A minibinder against an alpha/beta hydrolase fold protein

The target was an alpha/beta hydrolase fold protein, or possibly one domain of it: MTERGVVLWIHGGGWRARAEEDGAALTAHGLRVVPARYRLAPEARWPAQLDDVRAEARRARAESGGLPLLVAGDSAGGMLALQLGLRGVDRPDDVAAVLAYWSPVDPLEPDWKQLRRGDDPWADLLGHPPATDDPPTLDTTVTSHIGNRVPVLLVHGADDRAVPASQSVGLTAALLAAGHPVHSWLTHGGHALPLDRPDLRAATAAFLDHVLPPA

The starting binder was: MIPFALDDDDLTEENIKKIRDLILKELNKTFKNYDVKLKKELKEMKVDGETIKYVDFTVELKPKK

Here is the predicted structure of the unmutated complex.
């Protein structure tokens, strides 16, 4: 069986903790999964996390044997996957696709601000509260970096109480307005759904079949 | 066309309405000068021998007068 690509898996945990989810379920789609590590907030601040996943992506590409490089992640890790895919690793569009599961994208979106009032991990990421007219806040805002055409999958549980589903739907709307390739899958459930749940497998499979050459 | 989909275990009219309303709310924030309509189509796919039913939402945008 021929591998379809290499996916760099970027873990969640609010940028402040390691996480158990390692993306292994993606092997069922013919992907070789490479887990990334990155320096954690608040001890390391943005853009340290992005720099580290970019370095991890370079290593994964060097070992890929010429296979397409994808980036994926859940929760906080999906934000980093989106940043890396939309900016590129070494060139603006050198990632084959992004898979982002229940990911925060906009620290100033009203539902995010309300939900995370008492514990906003974006403040630890930045080293200060997110604010309008703040260049570091803007740099972490995913929509600031829309400009290439790397396909994006967004998956979100409609009842997510850690990252409101408005984050994924709002990003979907912004990508649509820019003419950017996006697949968006909303489902019933909360945060951190099992990646091997049949509907999530279906959403992932349909996206990969659309964006990758046949296996 | 922009697919939004639901888990087939939750293909109740109540859940479809909840998701449709969420999508329209967010699209209307972005497409303020458009009339936004969602068309739905019930679809199926097979994943590892399992049949997954879902609703595919297609977004239609018409500029407001």

Every structure and binding outcome described here was computed, and none was measured.

Introduced into this binder, A5W+L6W+F31D was a large setback for predicted binding. The binder's Ala5 had lain against target Trp185, its Leu6 had grazed Leu186, and its Phe31 had covered Leu176 and Ala177. The new complex could not be modelled reliably, so crowding by the tryptophans and a charge facing a nonpolar patch remained only possible causes.

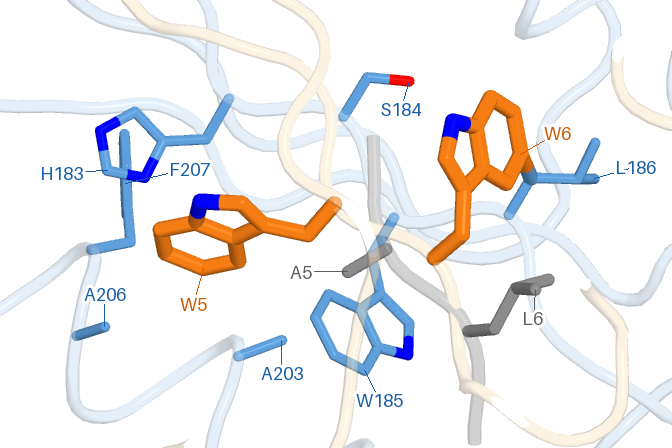
A5W+L6W near target Trp185 and Leu186, with old side chains gray, new ones orange and target residues blue. The close-ups each come from a single predicted structure, whose polar contacts are dashed; the text counts only contacts that most of the models share.

With D7N, the binder was predicted to hold the target about as firmly as the parent sequence, the best design so far. Binder Asn7 stayed against target Asp199 without the former like-charge pairing, so removing that repulsion was apparently not enough.

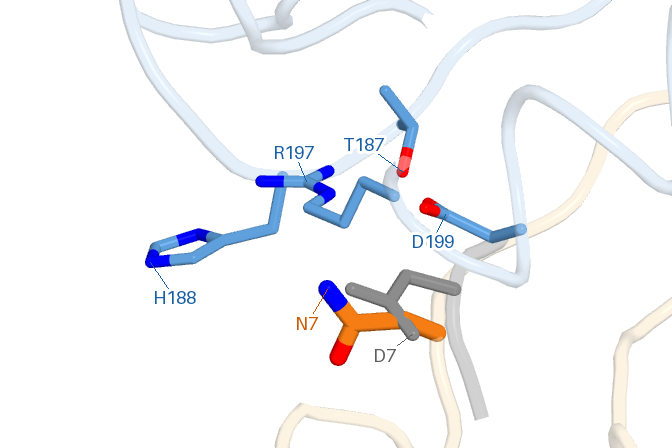
D7N beside target His188 and Asp199.

Against the target, the F31I form performed worse in the model than the parent sequence. The binder's ring had rested on target Leu176 and Ala177, whereas isoleucine only brushed Ala173 and Ala177, suggesting too short a reach. Binder Lys25 also lost its salt bridge to target Asp111.

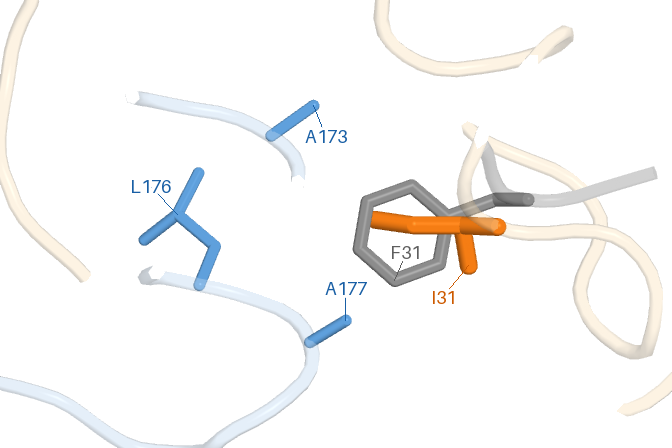
F31I facing target Ala173, Leu176 and Ala177.

Predicted binding, given L6H, stayed level. Binder Leu6 had hardly met target Leu186, while histidine lay against Pro198 and Asp199. Neighbouring strand residues both gained and lost contacts, perhaps cancelling any benefit.

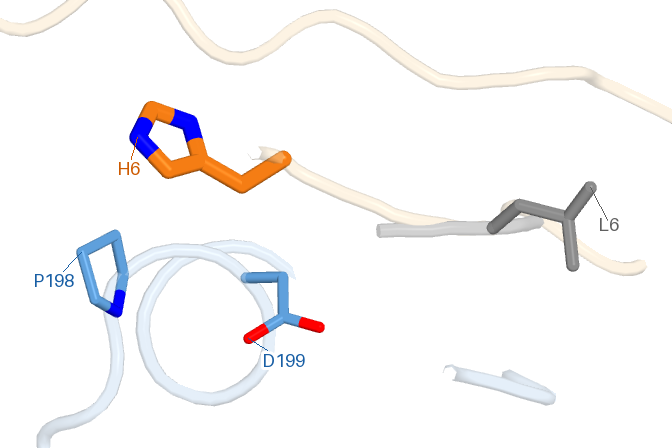
L6H near target Pro198 and Asp199, with the old binder laid onto the new pose.

When F4S+E26D+D48T was introduced, the prediction was much looser binding, with no dependable placement of the binder. Its Phe4 had contacted target Val169, Thr172, Ser184 and Leu186, its Glu26 had met Ser166 and Val169, and its Asp48 had paired with Arg201. Losing the ring was a plausible cause, though no swap was isolated.

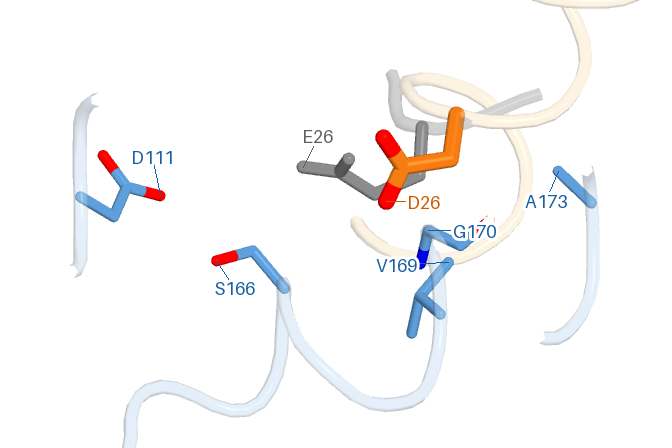
E26D near target Ser166 and Val169.

The binder bearing T30S was predicted to perform like the parent sequence. Both side chains rested on target Ala173, so threonine's extra methyl group seemed dispensable. The starting binder remained the parent sequence.

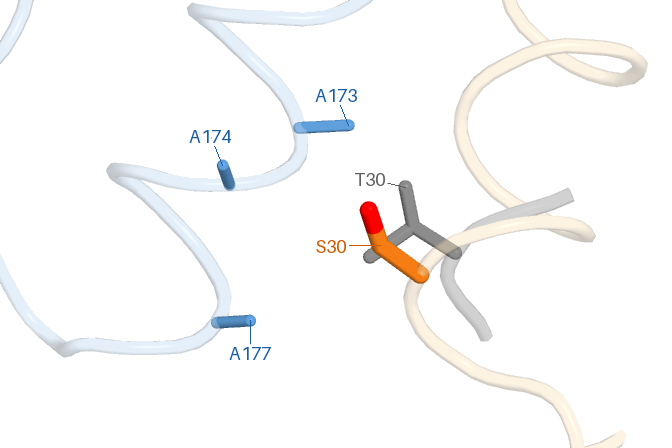
T30S beside target Ala173 and Ala177.

Introduced into this binder, V47F was an improvement for predicted binding and was carried forward. On the binder's second strand, valine had touched target Arg201 and Ala202. Phenylalanine kept both and reached Ala205, probably burying more of that helix's nonpolar surface.

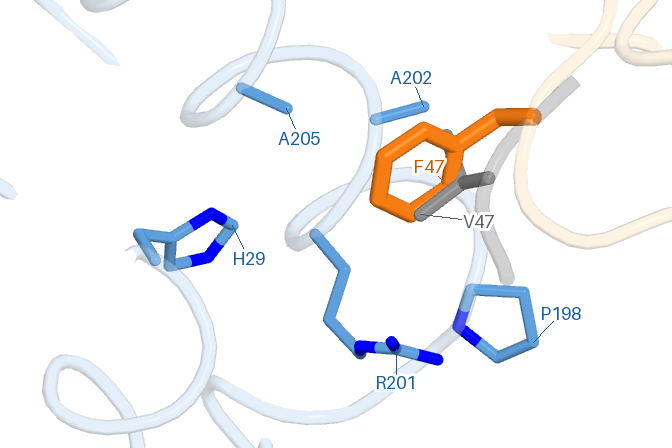
V47F against target Arg201, Ala202 and Ala205.

With D7S, the binder held the target far more firmly in the model, and this design became the parent sequence. In the binder's loop, Asp7 had faced the like charge of target Asp199. Serine hydrogen-bonded to target Trp185, Thr187 and Asp199, while its backbone paired with Leu186 and His188. Since asparagine had earlier removed the charge without benefit, the fit of a small hydroxyl group probably mattered.

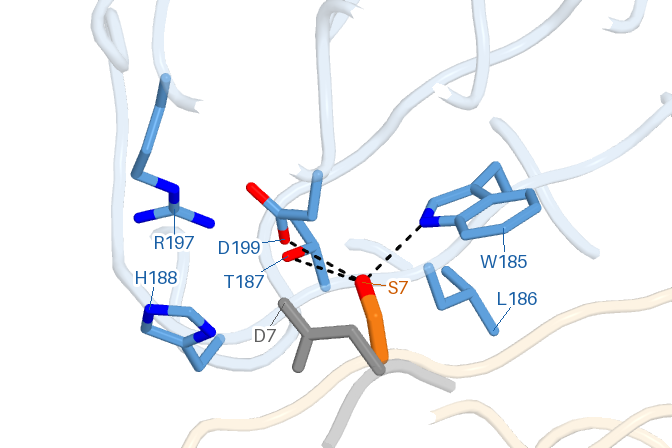
D7S among target Trp185, Thr187 and Asp199.

Against the target, the L6A+D48N+E50K form was predicted to be on a par with the parent sequence. Binder position 6 largely withdrew from target Leu186, position 48 gave up its salt bridge to Arg201, and position 50 stayed on Pro198 despite its reversed charge. Neither lost contact appeared essential, although the swaps could have offset one another.

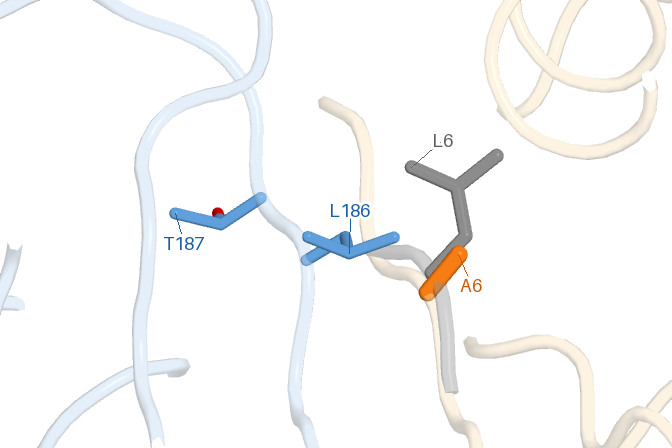
L6A near target Leu186 and Thr187.

Computed binding, given F4Y, dropped. Binder Phe4 had sat among target Val169, Thr172, Leu176 and Ser184, but tyrosine lay on Leu186 and Thr187 instead. Binder Pro3 and Ala5 lost their backbone hydrogen bonds to target Ser184. The added hydroxyl may have suited the largely nonpolar site poorly and displaced the strand.

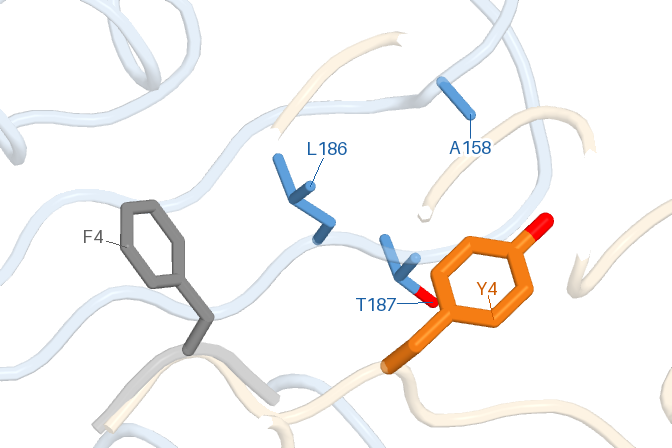
F4Y near target Leu186 and Thr187, with the old binder laid onto the new pose.

When F4E+A5T+I52V was introduced, much looser binding was predicted. Binder position 4 left the patch around target Val169, position 5 lost its backbone pairing with Ser184 and Leu186, and position 52 kept Asp199 but not Pro198. The first strand had apparently come away, perhaps because glutamate is costly to bury, though the swaps were not separated.

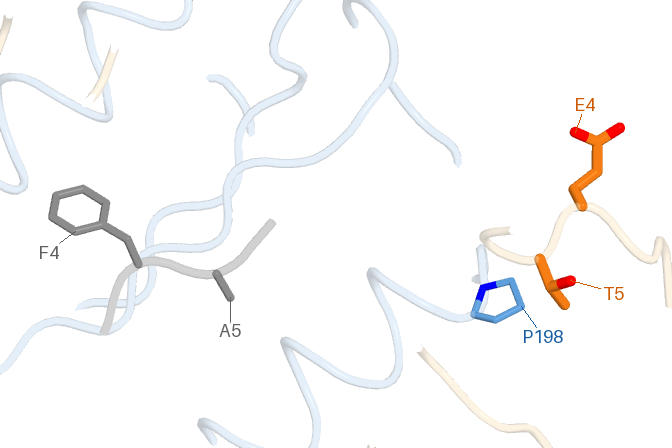
F4E+A5T near target Pro198, with the old binder laid onto the new pose.

The binder bearing F4Y+A5S+V59P outperformed the parent sequence in the prediction and replaced it. Binder Tyr4 again lay away from the phenylalanine site, on target Ala158, Leu186 and Thr187. Binder Ala5 had paired with the backbone of target Ser184 and Leu186, whereas the new serine paired with Leu186 and His188 and hydrogen-bonded to Trp185, Thr187 and Asp199. The binder's strand had in effect slid by two residues, with Ser5 taking over from Ser7. Since tyrosine alone had been unfavorable, serine plausibly anchored the shifted strand. Binder position 59 had no steady target contact before or after, but a contribution from proline could not be excluded.

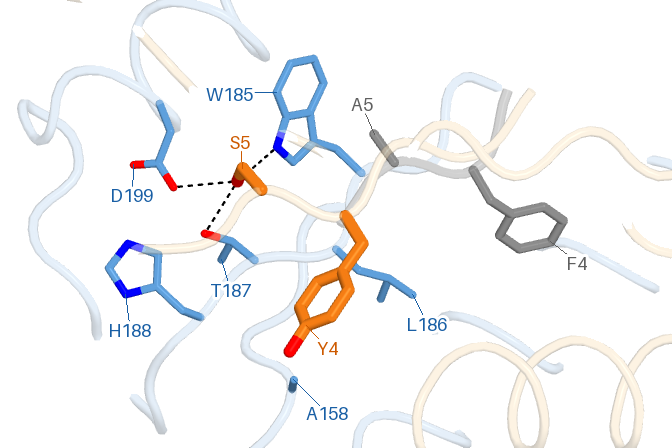
F4Y+A5S among target Ala158, Trp185, Thr187 and Asp199, with the old binder laid onto the new pose.

Introduced into this binder, S7N was a neutral change for predicted binding. Binder Ser7 now merely leaned on target His188, and asparagine made scant contact there. This tolerance was consistent with binder Ser5 having inherited the hydrogen bonds.

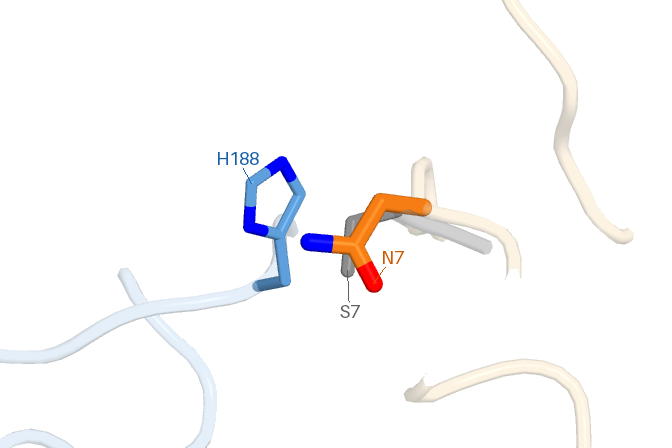
S7N beside target His188.

With K25R, the binder was expected to hold the target just as firmly. Lysine on the binder's helix had formed a salt bridge with target Asp111, and arginine bridged Glu109 as well. Surface ion pairs compete with water, which may explain the lack of gain.

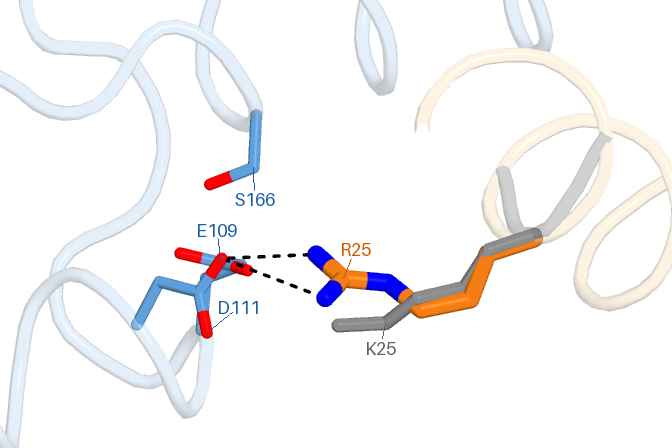
K25R near target Glu109 and Asp111.

Against the target, the Y4F+S5A+S7D form was computed to perform worse than the parent sequence. These reversions restored the earlier strand alignment, returning binder Phe4 to target Val169, Thr172 and Leu176. Binder Ala5 lacked serine's hydroxyl, and binder Asp7 again approached target Asp199. Trading a hydrogen-bond network for like charges probably contributed.

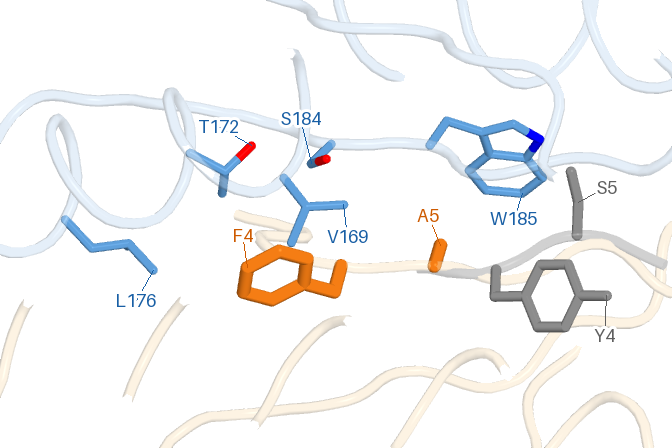
Y4F+S5A near target Val169, Leu176 and Trp185, with the old binder laid onto the new pose.

Modelled binding, given M1G, stayed level. The binder's first residue only skimmed target Ser184 in either form, so there seemed little to lose.

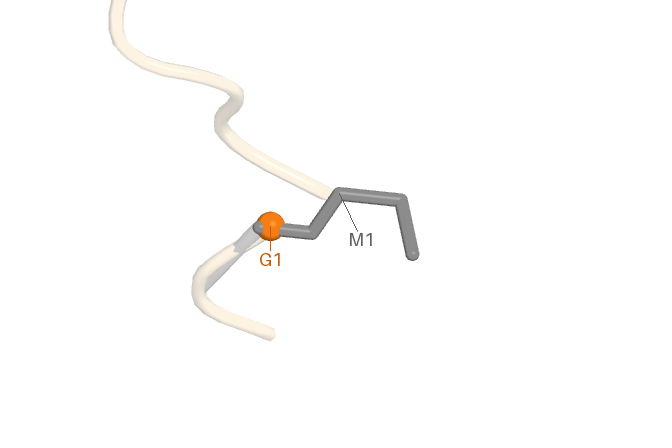
M1G, with no target residue close enough to be drawn.

When P3Y+K18R+K25R was introduced, the prediction was steady binding. Binder position 3 stayed on target Trp185 and added a backbone hydrogen bond to Ser184. The arginines preserved salt bridges to target Asp159 and Asp111 and added one to Glu109. The contacts did not explain why these additions brought no gain.

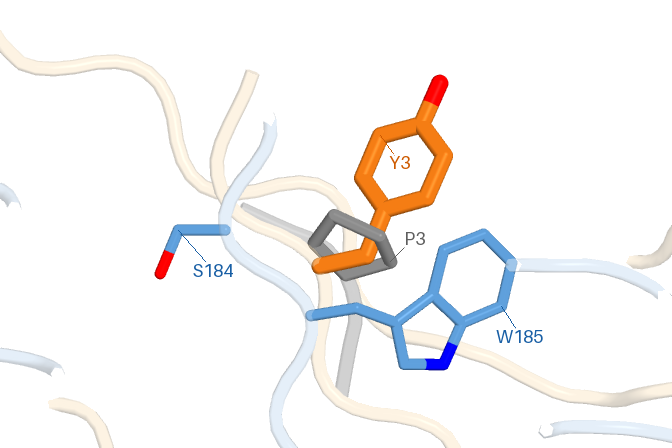
P3Y beside target Ser184 and Trp185.

The binder bearing P3M+L22W+E26H was predicted to underperform the parent sequence by a wide margin. Its Met3 kept target Trp185 and added His183, its Trp22 added Leu186 to leucine's contacts with Ala165, Ser166 and Val169, and its His26 stayed on Val169 while removing a like charge near Glu109. Binder Ile2 and Tyr4 lost contacts, hinting that the bulky indole disturbed the strand, but the cause was unresolved.

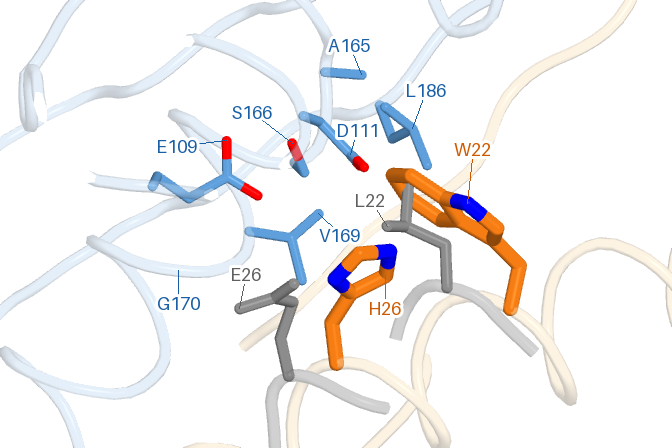
L22W+E26H near target Ala165, Ser166, Val169 and Leu186.

The best design overall carried F4Y+A5S+D7S+V47F+V59P, had a confidently modelled interface and was predicted to bind far better than the start: MIPYSLSDDDLTEENIKKIRDLILKELNKTFKNYDVKLKKELKEMKFDGETIKYVDFTPELKPKK

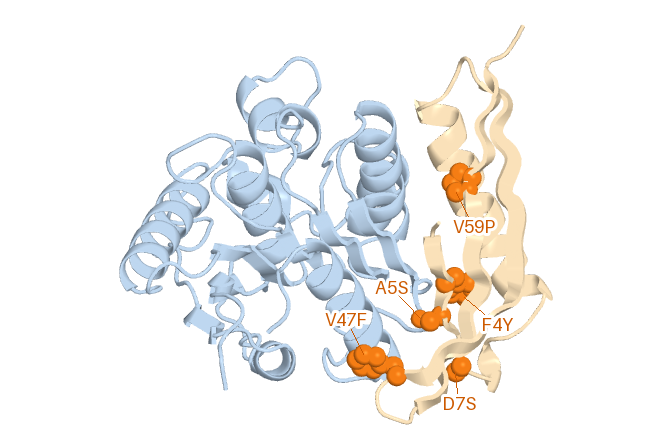
The whole final complex, with the target pale blue, the binder pale orange and side chains that differ from the start as orange spheres.

The predictions favored a binder strand paired with the target's backbone at Leu186 and His188, presenting a serine to target Trp185, Thr187 and Asp199. That serine could come from binder position 7, accompanied by Phe4, or from position 5, accompanied by Tyr4 as in the best design. They also favored phenylalanines at binder positions 31 and 47, covering the target's helices near Leu176 and Ala205, while binder Leu22, Ile23 and Leu27 supplied aliphatic contacts around target Val169 and Ala173. Extra salt bridges brought no evident benefit. The predictions argued against an acidic residue in the serine's site beside target Asp199, isoleucine at binder position 31, and Tyr4 on its own. Less certainly, because the swaps came in groups, they disfavored removing the ring at binder position 4 or placing tryptophan at positions 5, 6 or 22.